Substitutions in a minibinder against a predicted ArsR-family repressor

The target was a predicted ArsR-family transcription repressor from Mycoplasmatota, possibly a single domain of it.

Target sequence: METTKILTILSKEVKLKLLIHLFSCVDNECEVNTFVEIFQEKQANISKHLNDLKKANLVGSRKVSTSVYYYMLDEAKQKYGKLLEEIMNLEALEKLTCKCNLK

Starting binder sequence: SNEAVRKYRRMLKKVENAEGKEQIRLMLKLLNIMIKDKNISKEIVEMLKVLKKAVKEEGKNPLIMKVHIVALRFLIEEIAANQ

Structure prediction before any mutation:
């Protein structure tokens, strides 16, 4: 049943893009405000989607001072990594790869 | 069986090469055939049913359809590995 949750998430474009972005992050975490800027949506909507990913056991979060960071769980990467890698390479998603370490 | 997997791979290739409403039609046709295949595990059949619902609801979105095609390919190969 856990595998069916990821398929449902992958069918929703915003959630798909959030998950792929987190999967592609070199340091495995991104601050929530980065997603607000990338998707140009209200923070409340982004937080709601990220919480759905947490409930699906795909991502975690941690608070550092006033910032909240999201990261993909290692178990989820091990289980779904090959699938997500192929999805990430679809032309429409390549521009969503995380560039948090490209300073 | 190996014959069923080869059939599914060929049908998926036709889905990949199609577009628009025809792609949706072919994808649903393939999913319906696979869901009725008694040699496919119950766990994979449940995943196929999730994909079927997703195609009906979101299949007009070309990005989502491409994602579902990739997911279906992975399921076909999982079936093949469990033969």

All structures and binding outcomes described here were computed in silico rather than measured.

(1) Binding was evaluated for p.Phe74Trp, which was predicted to help. In binder helix 4, Phe74 had lain against target Lys82, Leu83 and Glu86, whereas Trp74 rested on Tyr80 and Leu83, a more hydrophobic site that probably suited the broad indole. Binder His68 gained a hydrogen bond to target Ser11, while binder Val50 and Leu51 left target Leu7. This design became the incumbent.

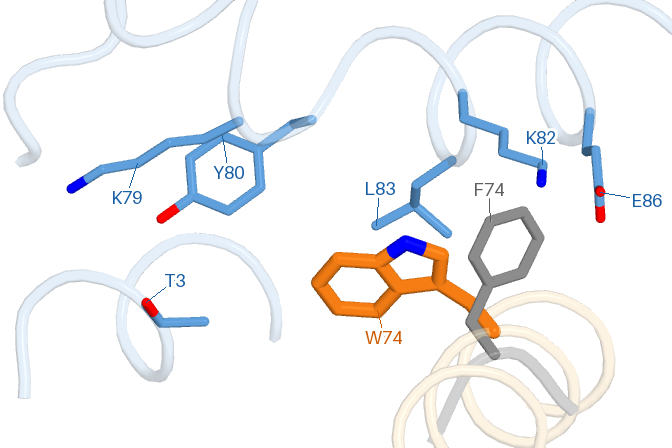
The p.Phe74Trp substitution near target Tyr80, Lys82, Leu83 and Glu86, with the old side chain in gray, the new one in orange and target residues in blue. Only one of the repeated predictions is pictured each time, with dashes for its possible hydrogen bonds; a bond that most other predictions lack is treated as absent in the text.

(2) The substitution p.Arg73Lys was examined next, and predicted binding was unaffected. Arg73, in binder helix 4, had formed a salt bridge with target Glu86. Lysine kept the charge but found no lasting partner, suggesting that the bridge contributed little. The incumbent was retained.

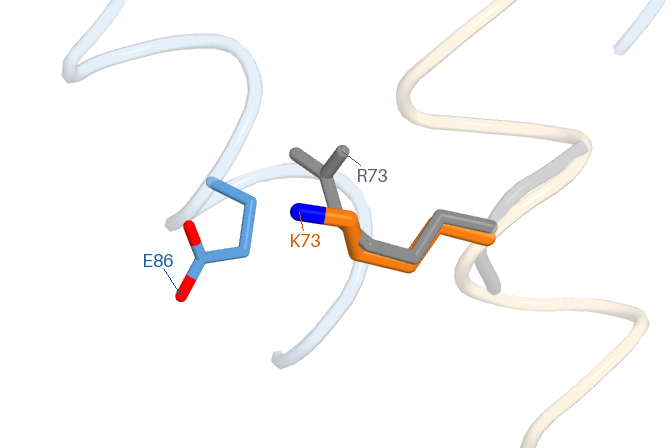
Binder p.Arg73Lys beside target Glu86.

(3) With p.Val70Tyr, the binder was predicted to bind far more loosely. Val70 in helix 4 had contacted target Glu86 and Ile87, but the tyrosine exchanged Ile87 for Leu90. The binder also lost its His68 hydrogen bond and Arg73 salt bridge. The ring was probably too bulky for this site, and it was discarded.

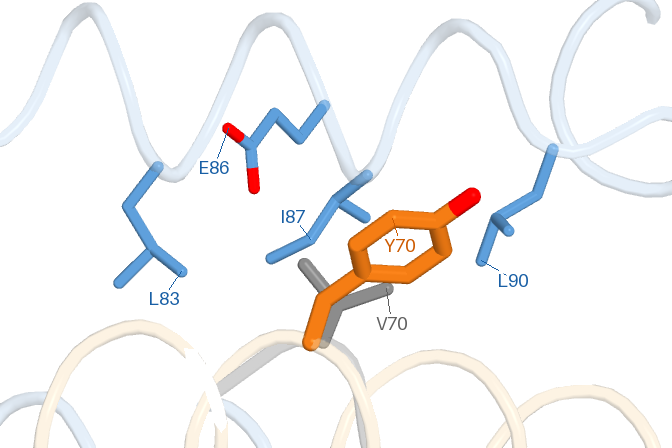
Binder p.Val70Tyr with target Glu86, Ile87 and Leu90.

(4) The p.Trp74Tyr design was a much worse binder in the prediction. Tyr74 left target Tyr80 for the residues that phenylalanine had touched, and hydrogen-bonded to the backbone of target Lys82. That bond apparently did not compensate for losing the indole's packing and the link from binder His68 to target Ser11. Trp74 was kept.

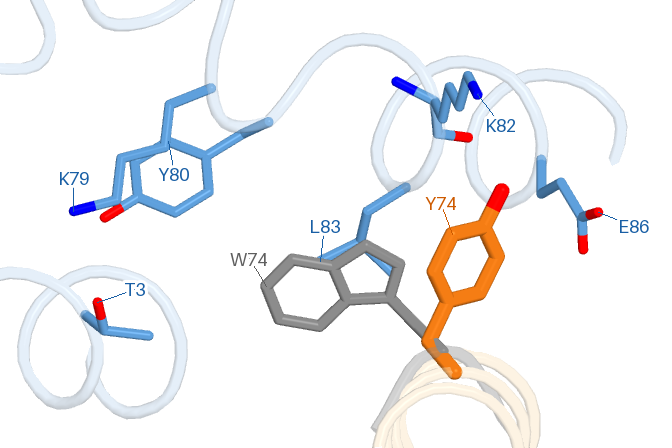
Binder p.Trp74Tyr near target Tyr80, Lys82, Leu83 and Glu86.

(5) The predicted outcome of p.Met47Asp for engagement of the target was an improvement. In binder helix 3, aspartate preserved methionine's contacts with target Thr3 and Leu7 and added a hydrogen bond to the Thr4 backbone. Binder Trp74 now also reached target Thr3. A short polar side chain plausibly suited the start of this target helix, where backbone amides tend to be free. This design, carrying Trp74 and Asp47, became the incumbent.

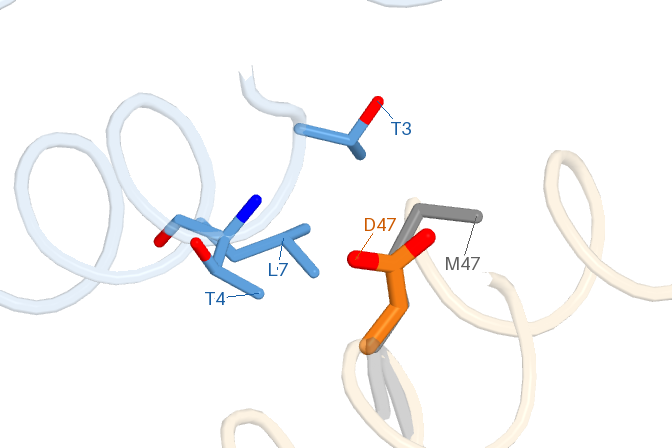
Binder p.Met47Asp with target Thr3, Thr4 and Leu7.

(6) When p.Ala71Tyr was introduced into the incumbent, predicted binding was weakened. Ala71 in binder helix 4 had only grazed target Leu7 and Leu83, and tyrosine pressed against both. However, binder Asp47 lost target Leu7 and binder Trp74 lost target Thr3, suggesting that the ring displaced useful neighbours. Alanine was retained.

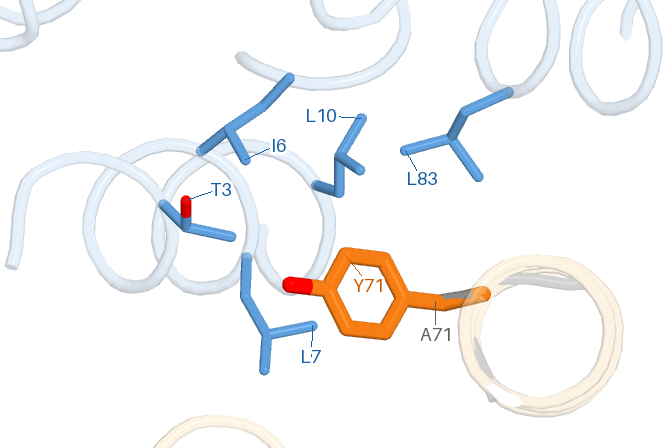
Binder p.Ala71Tyr near target Leu7 and Leu83.

(7) Binding was evaluated for p.Glu46Gln, which neither helped nor hurt in the prediction. Both residues, in binder helix 3, made only glancing contact with target Thr4. The negative charge therefore seemed unimportant, and the incumbent stood.

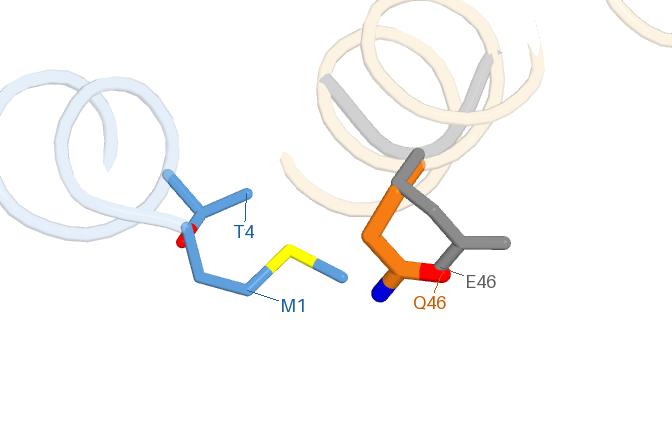
Binder p.Glu46Gln near target Met1 and Thr4.

(8) On examination of p.Leu75Ala, computed binding was greatly diminished. Leu75 in binder helix 4 had only brushed target Leu7, and alanine lost that contact. Binder Trp74 gained contacts with target Lys82 and Glu86, but binder Val50, His68 and Val70 lost interactions with target Thr4, Ser11 and Ile87, respectively. Such widespread changes suggested that leucine supported the binder's own helix packing, and it was kept.

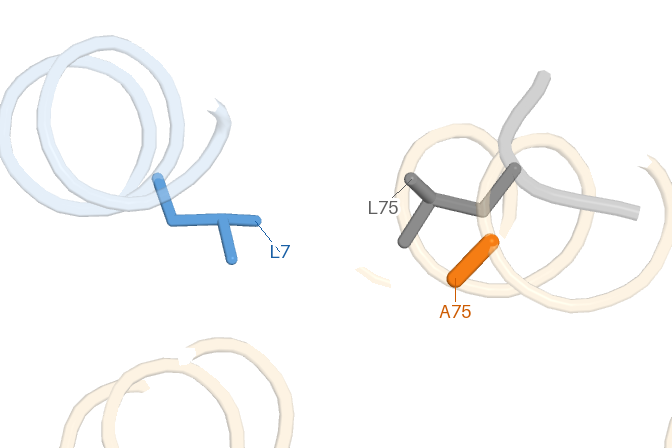
Binder p.Leu75Ala beside target Leu7.

(9) With p.Lys66Tyr, the binder was expected to hold the target far more loosely. Either side chain, in binder helix 4, lay against target Leu90, so the ring found no new partner. Elsewhere, binder Glu58 lost its salt bridge to target Lys12, and binder His68 its hydrogen bond to target Ser11. These losses may have caused the decline, though the local contacts did not explain them. Lys66 was retained.

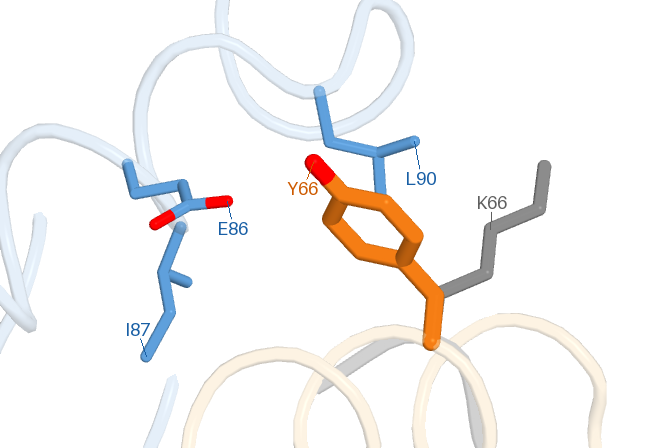
Binder p.Lys66Tyr near target Glu86, Ile87 and Leu90.

(10) The p.Ala71Asn design was predicted to be a much worse binder. Asparagine contacted target Leu7 but lost alanine's light touch on Leu83. Binder Glu57 gained a salt bridge to target Lys12, while the His68 hydrogen bond again disappeared. A polar amide among leucines was probably costly, and since tyrosine had also fared poorly, a small nonpolar residue appeared to fit best. Ala71 remained.

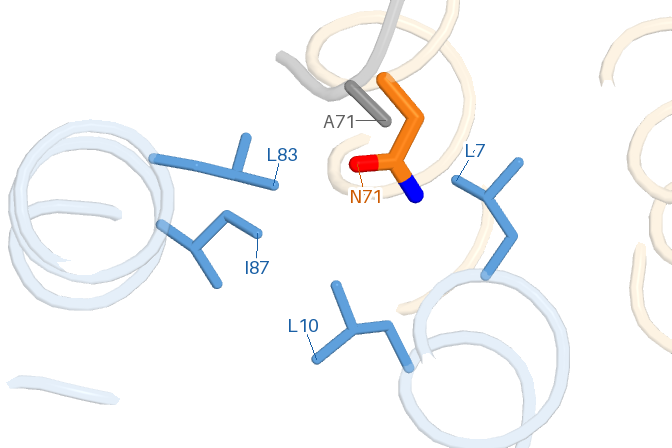
Binder p.Ala71Asn near target Leu7 and Leu83.

(11) The computed outcome of p.Val70Ala was essentially no change in binding. Alanine still touched target Glu86 but no longer reached Ile87, and binder Arg73 packed against Glu86 as well. The position evidently tolerated a smaller residue better than a larger one. The incumbent kept Val70.

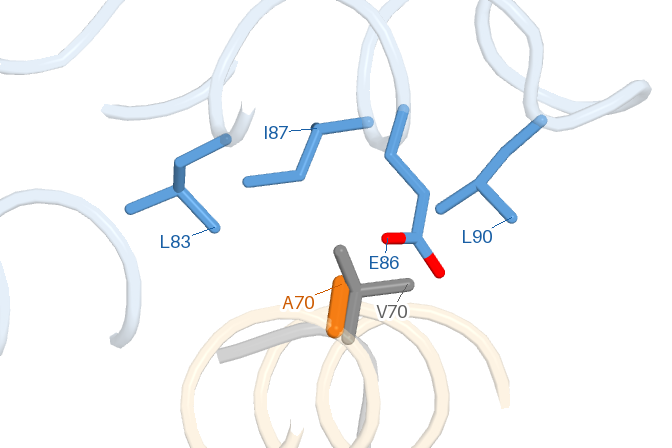
Binder p.Val70Ala with target Glu86 and Ile87.

(12) When p.Asp47Tyr was introduced, predicted binding was greatly weakened. Tyrosine lay on target Thr4, Leu7 and Thr8 without the backbone hydrogen bond, and the binder shifted on the target. Binder Glu43 and Ile44 reached target Met1, but binder Glu58 and Asn61 lost their polar links to target Lys12 and Glu13. The ring probably could not fit in the previous orientation. Asp47 was kept.

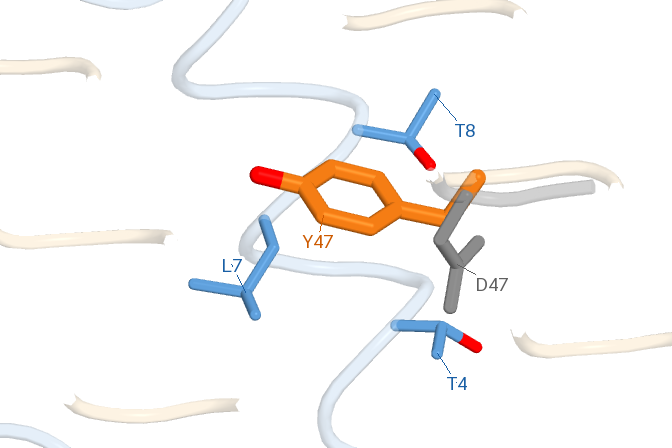
Binder p.Asp47Tyr with target Thr4, Leu7 and Thr8, the old binder overlaid on the new pose.

(13) Binding was evaluated for p.Asp47Asn, which made no appreciable predicted difference. Asparagine reproduced the contacts with target Thr3 and Leu7 and the hydrogen bond to the Thr4 backbone. Compact size and hydrogen bonding, rather than charge, thus seemed to explain the advantage over methionine and tyrosine. The incumbent was unchanged.

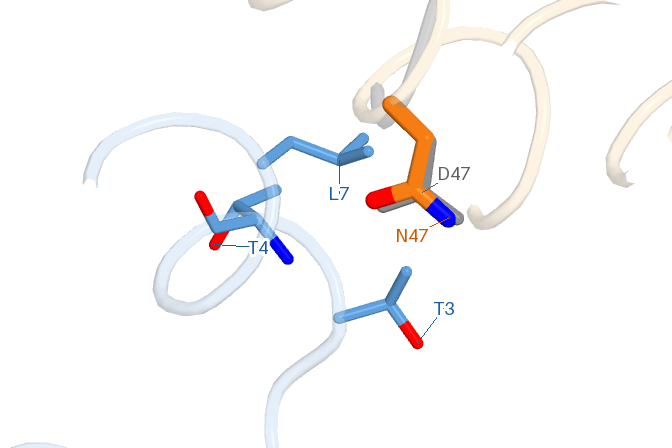
Binder p.Asp47Asn with target Thr3, Thr4 and Leu7.

(14) The substitution p.Arg73Leu was then examined and left modelled binding unaffected. Leucine gave up the salt bridge to target Glu86 and made no persistent contact in its place. Even the positive charge appeared dispensable, although Arg73 stayed in the incumbent.

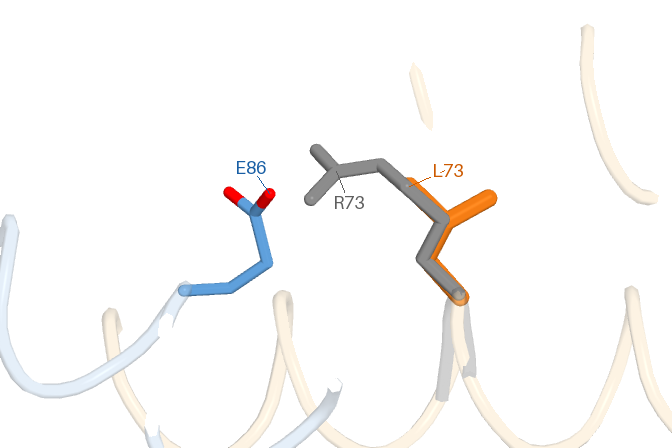
Binder p.Arg73Leu beside target Glu86.

(15) With p.Val70Met, the binder was predicted to bind far less tightly. Methionine kept valine's contacts with target Glu86 and Ile87 and extended to Leu90, so the contacts alone did not explain the loss. Taken with the tyrosine and alanine results, it suggested little room for anything larger than valine, which was retained.

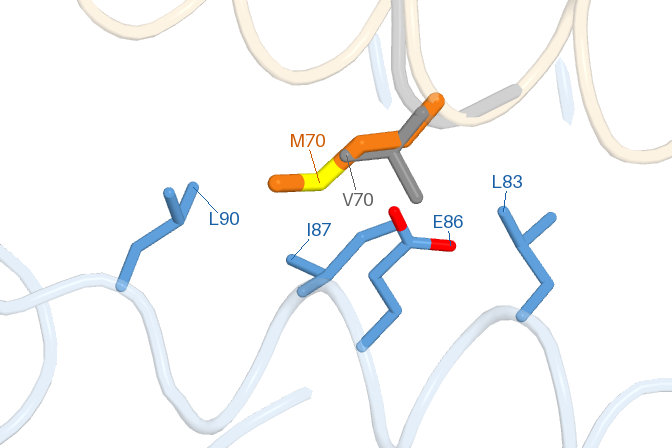
Binder p.Val70Met with target Glu86, Ile87 and Leu90.

(16) The p.Glu46Gly design showed no change in predicted binding. Glycine, like glutamate, remained at the margin of target Thr4. Removing the side chain altogether supported the inference that this position contributed little, and the incumbent stood.

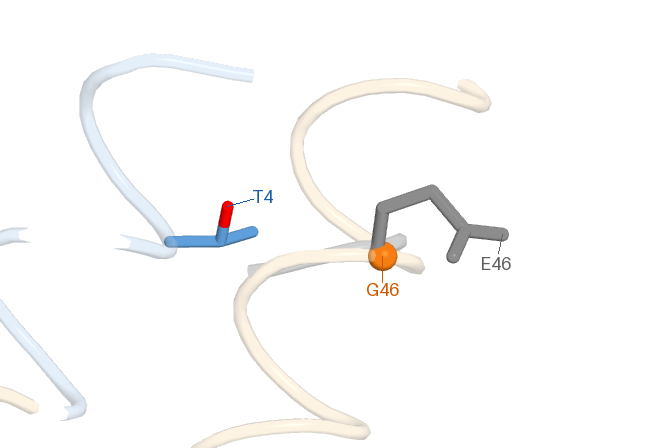
Binder p.Glu46Gly beside target Thr4.

(17) The predicted outcome of p.Leu63Phe for target engagement was a loss. Leu63, early in binder helix 4, had nestled against target Glu13, Leu16 and Leu93. Phenylalanine kept both leucines and added Leu90 and Ala92, but left Glu13. The flat ring may have matched this site less well than a branched aliphatic chain. Leu63 was kept.

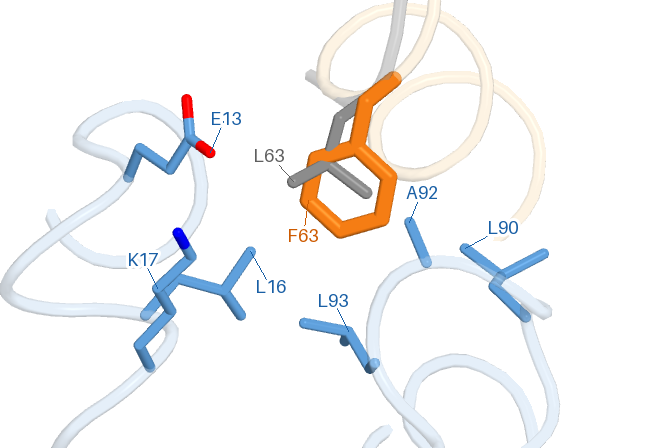
Binder p.Leu63Phe among target Glu13, Leu16, Leu90, Ala92 and Leu93.

(18) When p.Arg73Asn was introduced, computed binding was left essentially unchanged. Like lysine and leucine, asparagine had no stable interaction with the target, again indicating that the bridge to target Glu86 was optional. The incumbent was retained.

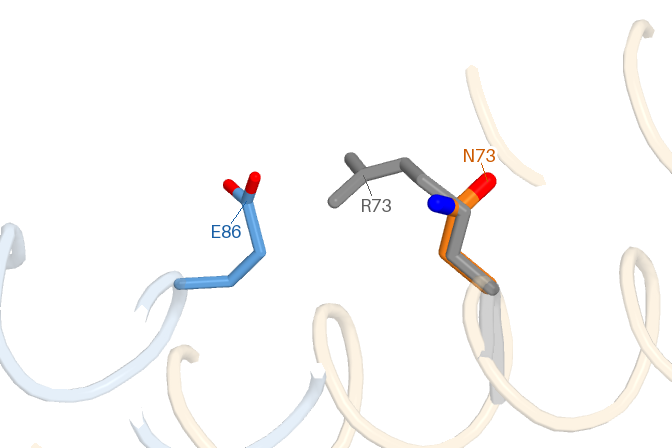
Binder p.Arg73Asn beside target Glu86.

The best design overall was design 5, which combined p.Phe74Trp and p.Met47Asp. It was predicted to bind far better than the starting binder, with a confidently modelled interface.

Final binder sequence: SNEAVRKYRRMLKKVENAEGKEQIRLMLKLLNIMIKDKNISKEIVEDLKVLKKAVKEEGKNPLIMKVHIVALRWLIEEIAANQ

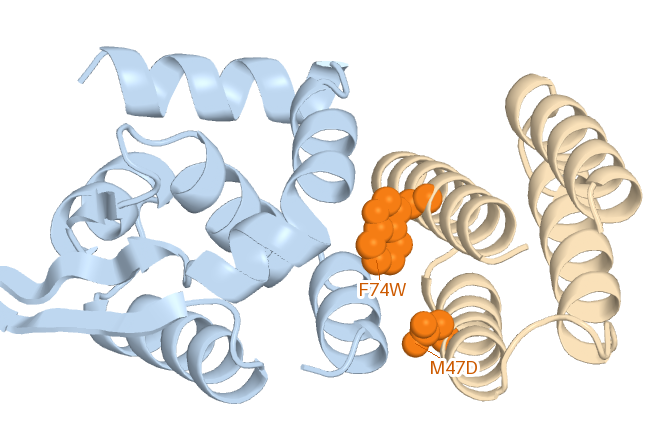
The final complex, with the target in pale blue, the binder in pale orange and the substituted side chains, Asp47 and Trp74, as orange spheres.

For this target, the predictions favored tryptophan at binder position 74, against target Thr3, Tyr80 and Leu83, and a short hydrogen-bonding residue, aspartate or asparagine, at position 47 beside the target Thr4 backbone. Along binder helix 4, they preferred leucine at 63, lysine at 66, valine or alanine at 70, alanine at 71 and leucine at 75. Binder positions 46 and 73 tolerated every replacement tried.

The final interface also included binder Val50 on target Thr4, Ile64 on target Ser11 and Glu13, and Val67 on target Leu10, Leu16 and Ile87. Polar links joined binder Glu58, Asn61 and His68 to target Lys12, Glu13 and Ser11, respectively. None of these binder residues was substituted, so their importance remained an inference, although the His68 hydrogen bond was missing from many of the poorest designs.

The predictions disfavored tyrosine at binder positions 47, 66, 70, 71 and 74, phenylalanine at 63, methionine at 70, asparagine at 71 and alanine at 75. Apart from Trp74, added bulk never improved predicted binding, even when it touched more of the target.